A minibinder against TsaB

The binder covers a mostly helical surface of TsaB, the tRNA threonylcarbamoyladenosine biosynthesis protein of Gammaproteobacteria. Small and nonpolar residues make up much of this surface, with charged side chains and a stretch of loop alongside them. The binder has 63 residues and lays two helices across the site.

Target sequence: MKILSLDTTEQACSAALLLDDELVERFEIAPRQHSRLLLPMVESLLAEAGLALAQLDALAFARGPGSFTGVRIATAVAQGLALGGDLPVAPVSSLLALAQGAARESGAGQVLALLDARMQEVYVLACVRGEHGLMEPLGAETVGPPAAVSLPGGGDWLLAGSGVAAYGEVLAHLGGTRLPEWQVHAADVARLAVALVRRGETVAAEAALPVYLRDQVAQKMTPLN

Starting binder sequence: MSARGERQMALINEVKAAVQRFQAERKRRGLRHREIDELLALADELLSGRAAEVIERERRRAQ

Predicted complex (target, then binder):
């Protein structure tokens, strides 16, 4: 299985190439540089592996939620690459990918993923370790005030991501361990995408759309007649 | 231009041509969807090396 994955949803820019059981990632924390760095990372990975785009089985990308500009860059590049290689696309939740990496780093079985949504809000997803070490969502992705965040159950929870960094004091009543500046990694996007690709739960390039959760600037009106 | 620079440009040109063919096909078929068409246009602009202009425009849209 050969999957190329992308993430530009927050401060980090990363691309990863999964070749069966091997995974290679290019990762940089590079605010405002996603469009400059992403395609060179992709080319570098393909060149190192000796692969053309058309030899991949799928594209994967972190489809959001996240930075409005970053999510759109990741989506547009994923669509372009998928069209270039005639590839199916596996859109992966950025919150789920964040939880996957945080669990991998910490050994935690329960992760509350929190991304800073700006305007005193956070994007939230509760995740639990499922089969084969893959995190699975426990409920829906949400957006709302940090003060309204709650844990869906007992036990030890790891709180991870930029939402923890931004609102740590407000979140203090939840307890739990913390990874406050954990970033989404394209490597974790690829790990999560394997099952989607195997099940054929992929989309055509033009159907690979971002998830905003909060209507910031785009698509506020009904379609034109 | 270095060998790496040439490979990057070849990848960019291949992907750009595919995006442009797809946009033309959609137009020919009368297919319109605001978000899809905007993202494909963004892809074309990013691949055409106008990244600084695109980033600035997208930032203004986010404000």
């Amino acid at each position: 299985m050969k999957i190329l994955s992308l993430d530009t949803t927050e401060q980090a820019c990363s691309a990863a190439l999964l070749l069966d059981d091997e995974l290679v990632e290019r990762f940089e924390i590079a605010p405002r540089q996603h469009s400059r760095l992403l395609l060179p990372m992709v080319e570098s990975l393909l060149a190192e592996a000796g692969l053309a785009l058309a030899q991949l089985d799928a594209l994967a990308f972190a489809r959001g939620p996240g930075s409005f500009t970053g999510v759109r860059i990741a989506t547009a590049v994923a669509q372009g690459l998928a069209l270039g290689g005639d590839l199916p696309v596996a859109p992966v939740s950025s919150l789920l990918a964040l939880a996957q990496g945080a669990a991998r780093e910490s050994g935690a079985g329960q992760v509350l993923a929190l991304l800073d949504a700006r305007m005193q809000e956070v994007y939230v997803l509760a995740c639990v370790r499922g089969e084969h070490g893959l995190m699975e969502p426990l409920g829906a992705e949400t957006v709302g005030p940090p003060a309204a965040v709650s844990l869906p159950g007992g036990g030890d929870w790891l709180l991870a991501g930029s939402g923890v960094a931004a609102y740590g004091e407000v979140l203090a009543h939840l307890g739990g361990t913390r990874l406050p500046e954990w970033q989404v990694h394209a490597a974790d996007v690829a790990r999560l995408a394997v099952a989607l690709v195997r099940r054929g739960e992929t989309v055509a390039a033009e159907a690979a759309l971002p998830v905003y959760l909060r209507d910031q600037v785009a698509q506020k009106m009904t379609p034109l007649n | 231009m270095s060998a790496r620079g040439e490979r990057q440009m070849a990848l960019i040109n291949e992907v750009k041509a595919a995006v442009q063919r797809f946009q033309a096909e959609r137009k020919r078929r009368g297919l319109r969807h605001r978000e899809i068409d905007e993202l494909l246009a963004l892809a074309d602009e990013l691949l055409s090396g106008r990244a600084a202009e695109v980033i600035e425009r997208e930032r203004r849209r986010a404000q």

At the start, the binder's first helix runs from target Pro40 and Glu43 past Gly80 and Leu81 to Leu83 and Glu206. Its second helix begins near target Leu209 and Pro210, crosses Thr75, Ala76 and Arg72, and ends near Arg32 and Phe68.

All structures and binding effects described here are computed estimates, and none has been tested by experiment. Each mutant is made from the best design so far, called the incumbent, and is compared with it.

Mutant 1. L47S ranks far lower than the starting design. Binder Leu47, in the second helix, only grazes target Leu39, yet with serine there the model cannot place the binder with confidence. So light a contact hardly explains so large a loss. Leucine may also support the binder's own helical structure, which a small polar residue would do poorly. Leu47 stays.

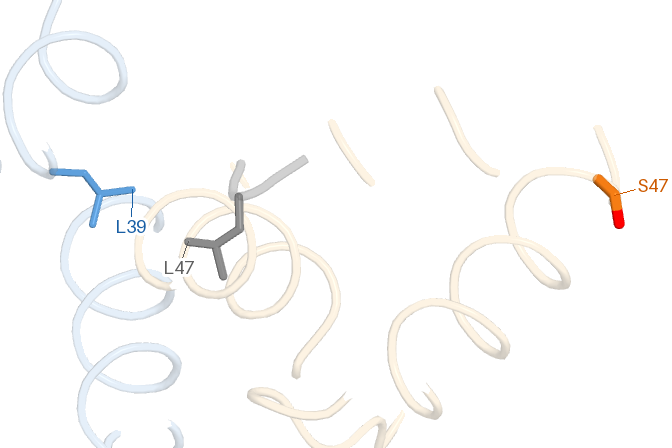
L47S overlaid on the earlier pose near target Leu39, with the old side chain in gray, the new one in orange and the target in blue. Here and below, any dashes link polar atoms that lie close in one sampled model; the discussion ignores those that don't recur across predictions.

Mutant 2. With E38K, computed binding goes down. Binder Glu38 lies in the second helix, just within reach of target Arg72, and the lysine mutant has no reliable bound arrangement. The edit puts a positive charge near a positive target side chain, so repulsion is a reasonable inference. The starting design remains the incumbent.

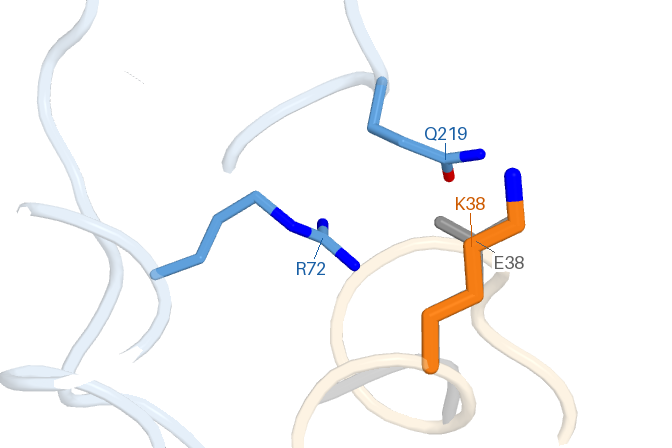
E38K, shown with target Arg72 and Gln219.

Mutant 3. E14L outperforms the incumbent in silico by a wide margin. Glutamate and leucine at this first-helix position both make only glancing contact with target Gly84, and elsewhere binder Val19 loses its contact with target Gly80. The contacts therefore do not explain the gain. Leucine might stabilize the helix or spare the cost of holding a charge beside a nonpolar surface. This mutant becomes the incumbent.

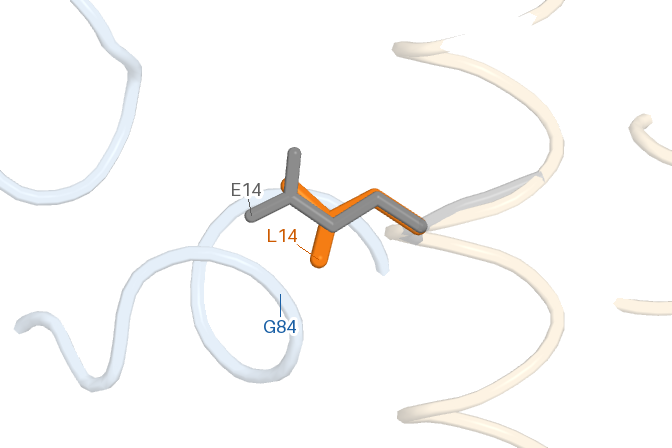
E14L beside target Gly84.

Mutant 4. A18H is predicted to diminish binding sharply. Binder Ala18, in the first helix, rests against target Leu83, whereas the histidine mutant yields no trustworthy complex. An alanine methyl group lets two helices approach closely, and a bulky, polar imidazole ring probably does not fit in the same space. The edit is dropped.

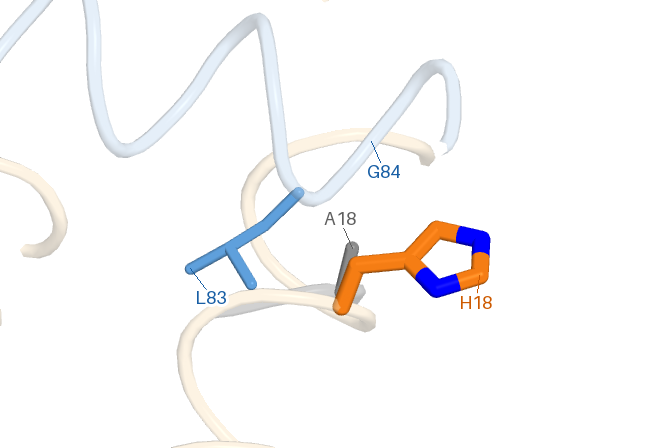
A18H with target Leu83 and Gly84.

Mutant 5. F22R makes the design much less likely to bind, by the model. Binder Phe22, further along the first helix, lies against target Leu83 and Glu206. With arginine, the binder's placement becomes uncertain. Although arginine could in principle pair with the glutamate, the result suggests that a flat nonpolar ring covering the leucine is worth more than a possible salt bridge. The incumbent keeps Phe22.

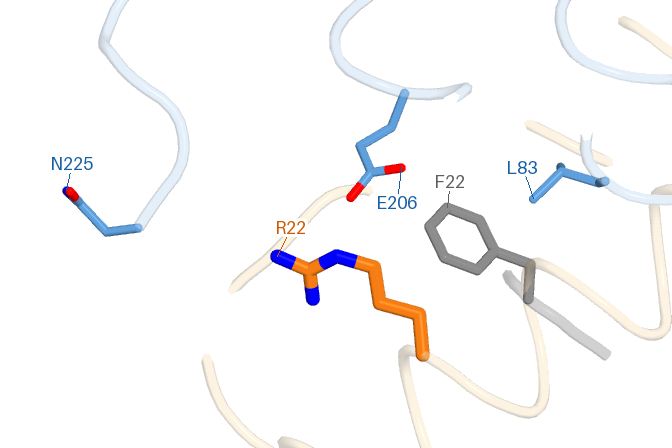
F22R superimposed on the earlier pose, with target Leu83, Glu206 and Asn225.

Mutant 6. H33S underperforms badly in silico. Binder His33 sits in the loop between the helices and has no persistent contact with the target, but the serine mutant cannot be positioned reliably. No lost contact accounts for this. One possibility is that histidine helps shape the turn that aligns the two helices. His33 is retained.

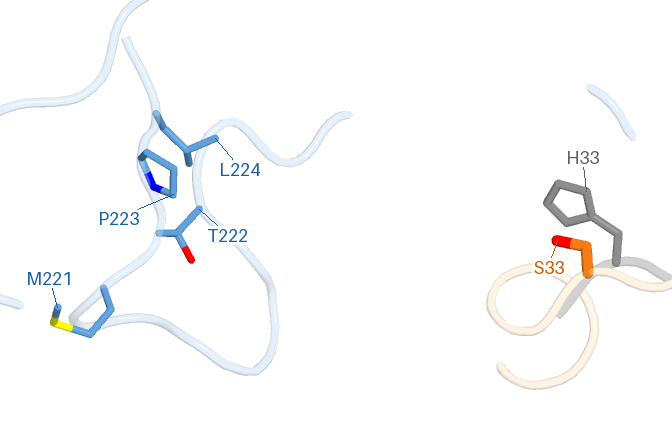
H33S, shown with target Met221, Thr222, Pro223 and Leu224.

Mutant 7. Computed binding falls steeply with A18V. In place of the fit between binder Ala18 and target Leu83, there is again no dependable model of the complex. Valine is nonpolar, so polarity alone cannot explain both results at this position. Valine and histidine are both larger than alanine and less favorable in a helix, which points to limited room, a need for a firm helix, or both. Ala18 stays.

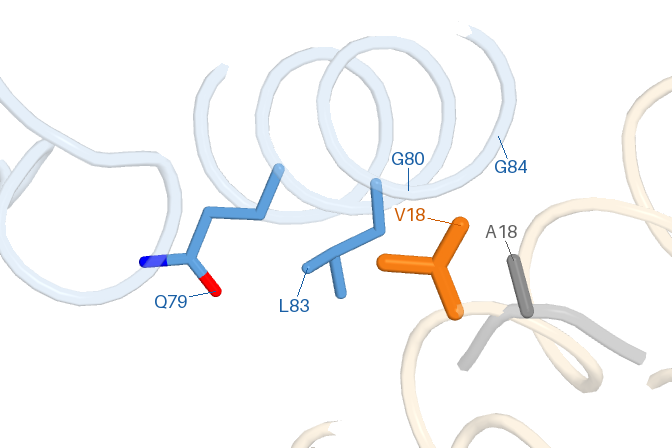
A18V overlaid on the earlier pose among target Gln79, Gly80, Leu83 and Gly84.

Mutant 8. L11F ranks higher than the incumbent. In that design, binder Leu11 of the first helix leans on target Glu43. Phenylalanine keeps this contact and also reaches target Val42, Leu46, Leu53 and Leu81. Elsewhere, binder Arg7, Val19 and Leu47 settle against target Ala47, Gly80 and Leu39 respectively, while binder Arg59 leaves target Arg32. A flat ring may seat the helix better here, although the gain cannot be assigned to any particular contact. The edit is carried forward alongside E14L.

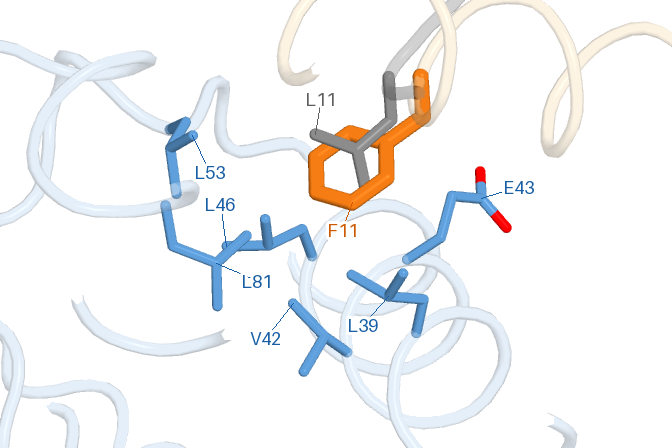
L11F among target Leu39, Val42, Glu43, Leu46, Leu53 and Leu81.

Mutant 9. R50Y is predicted to boost binding greatly. Binder Arg50, in the second helix, has no lasting contact with the target, whereas tyrosine lies across target Leu39, Pro40 and Glu43. The binder also shifts on the surface. Its Glu35 now meets target Pro210 and hydrogen-bonds to Tyr212, and its Glu38 replaces its Glu58 as the salt-bridge partner of target Arg72. Binder Ile55 leaves target Ser35, and binder Arg7 stops pressing on target Glu43, though their charges still pair. The benefit plausibly comes from the ring covering the leucine and proline, together with the new seating. This mutant takes over as the incumbent.

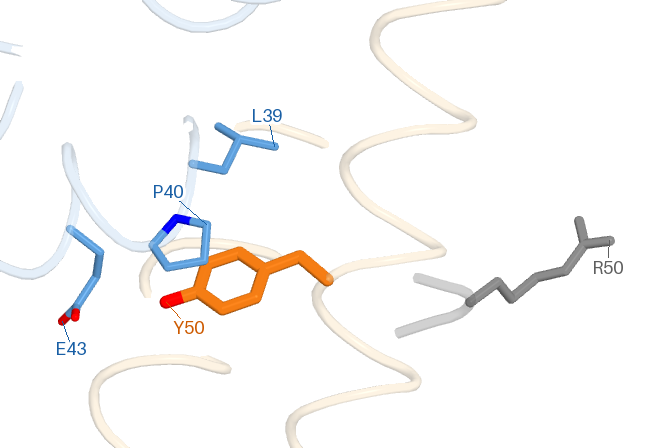
R50Y with target Leu39, Pro40 and Glu43, the old binder superimposed on the new pose.

Mutant 10. Q8A leaves computed binding about where it was. Binder Gln8, in the first helix, rests on target Glu43, and the shorter alanine scarcely reaches it. That contact appears to add little, perhaps because binder Arg7, Phe11 and Tyr50 already engage the same glutamate. The incumbent is unchanged.

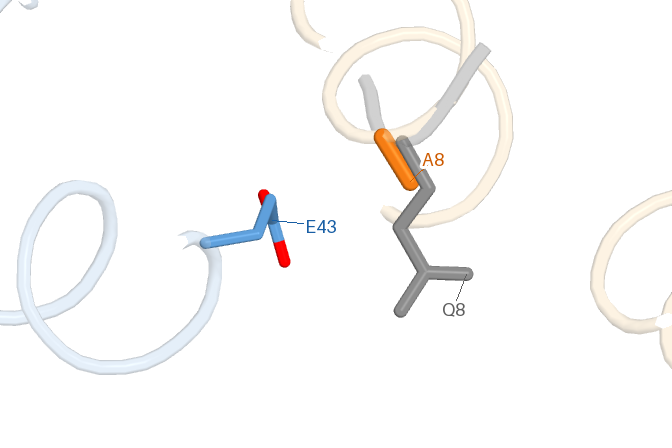
Q8A beside target Glu43.

Mutant 11. I36T ranks about level with the incumbent. Binder Ile36, near the start of the second helix, sits against target Glu206. Threonine preserves that contact and adds a hydrogen bond to the backbone of the same residue. A new hydrogen bond need not bring a net gain, since both partners give up bonds to water to form it, and that trade may be roughly even here. Ile36 stays.

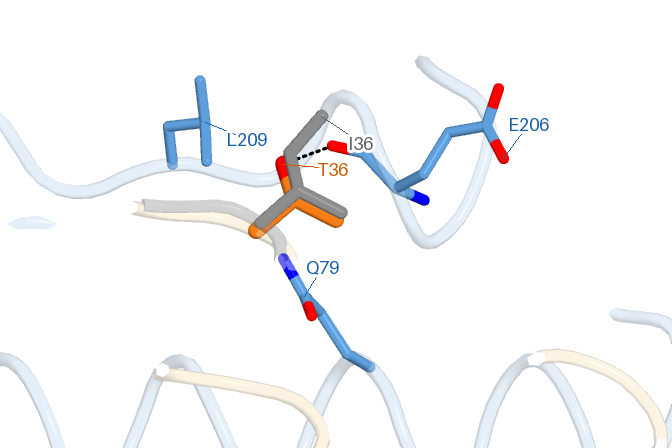
I36T with target Gln79, Glu206 and Leu209.

Mutant 12. With F11H, the design is about as likely to bind as before, by the model. Binder Phe11 contacts target Val42, Glu43, Leu46 and Leu81, while histidine keeps only Glu43. This cautions against crediting the earlier advantage of phenylalanine simply to its wider nonpolar contacts. A flat ring of either kind may suffice, or the position may matter less now that binder Tyr50 is present. Phe11 remains in the incumbent.

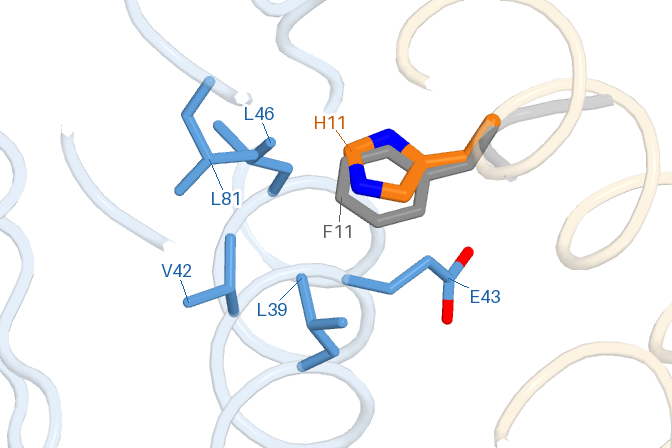
F11H among target Leu39, Val42, Glu43, Leu46 and Leu81.

Mutant 13. L47K sends computed binding far down. Binder Leu47 now sits against target Leu39, and with lysine the model finds no convincing way to seat the binder. Lysine is long and forms helices readily, so its failure alongside that of serine suggests that the position needs nonpolar character. The edit is not kept.

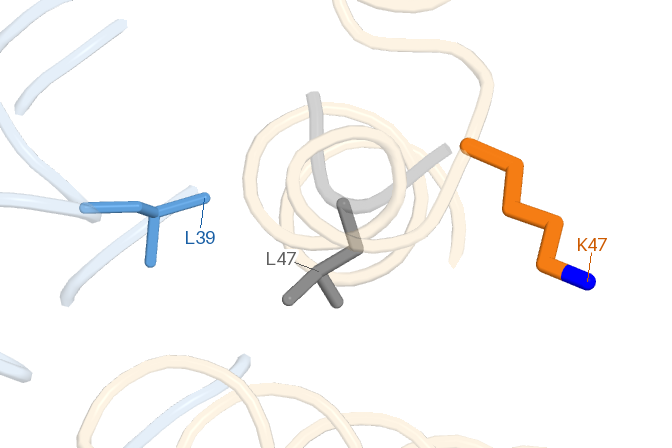
L47K overlaid on the earlier pose beside target Leu39.

Mutant 14. L46I performs much like the incumbent in silico. Binder Leu46, in the second helix, contacts target Ser35, and isoleucine extends this to Leu39, Ile73 and Val77. Touching more of the target brings no clear predicted benefit. The added contacts may be weak, or offset by the lower preference of isoleucine for helices. Leu46 stays.

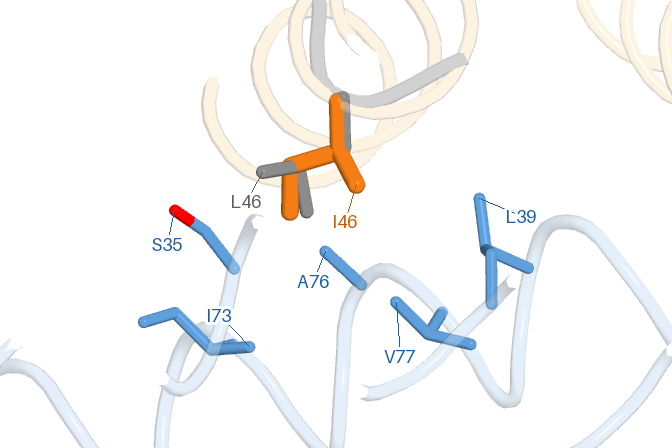
L46I with target Ser35, Leu39, Ile73, Ala76 and Val77.

Mutant 15. L47I has little effect on predicted binding. Isoleucine rests on target Leu39 as leucine does. Meanwhile, binder Leu46 gains a contact with target Ile73, and binder Val15 loses one with target Leu81. Taken with the serine and lysine mutants, this suggests that position 47 needs a hydrophobic side chain but tolerates a change in branching. The incumbent keeps Leu47.

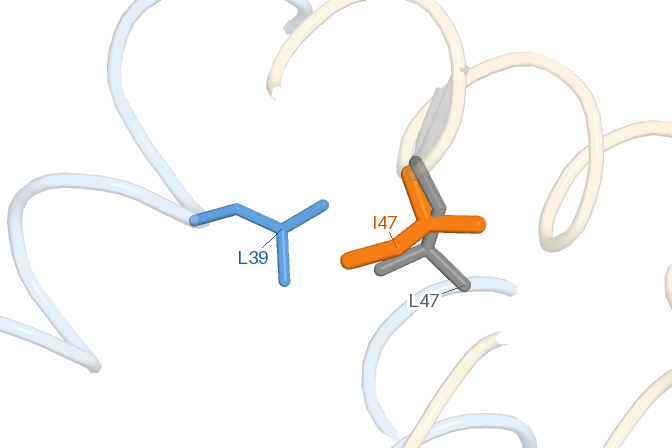
L47I beside target Leu39.

The best design overall is mutant 9, which carries E14L, L11F and R50Y. It ranks far higher than the starting design, and its interface is predicted with confidence.

Final binder sequence: MSARGERQMAFINLVKAAVQRFQAERKRRGLRHREIDELLALADELLSGYAAEVIERERRRAQ

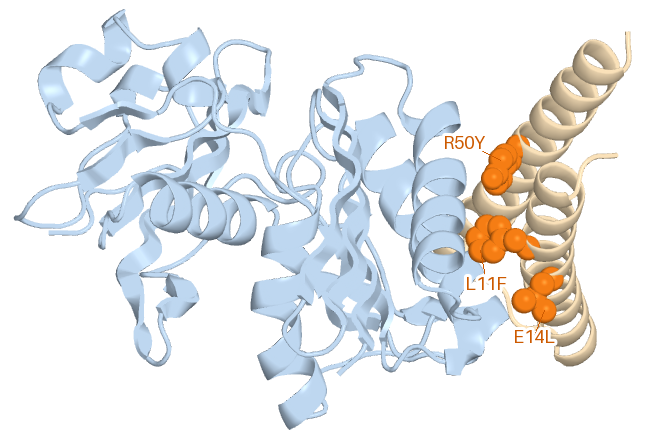
The whole final complex, with the target in pale blue, the binder in pale orange and the side chains changed by L11F, E14L and R50Y as orange spheres.

Against this surface of TsaB, the predictions favor a closely fitting, largely nonpolar face on both binder helices. On the first, they favor a ring at position 11, beside target Glu43, where phenylalanine outranks leucine and histidine does about as well in the final design. Binder Val15 and Val19 cover target Gly80, while a small alanine at 18 and a phenylalanine at 22 meet target Leu83. Leucine is much preferred to glutamate at 14, for reasons the contacts do not reveal.

On the second helix, the predictions favor tyrosine at 50, over target Leu39, Pro40 and Glu43, with leucine or isoleucine at 47. Binder Leu39, Leu42 and Ala43 cover the target helix around Arg72 and Ala76, though no mutant tests them. Glutamate suits position 38, where it pairs with target Arg72, and binder Glu35 supplies a hydrogen bond to target Tyr212. There is some freedom at binder positions 8, 36 and 46, which accept alanine, threonine and isoleucine respectively.

The changes to avoid in the binder, by these predictions, are a larger side chain at 18, arginine at 22, a positive charge at 38 and a polar or charged residue at 47. They also favor keeping His33 over serine in the connecting loop, even though it makes no lasting contact with the target.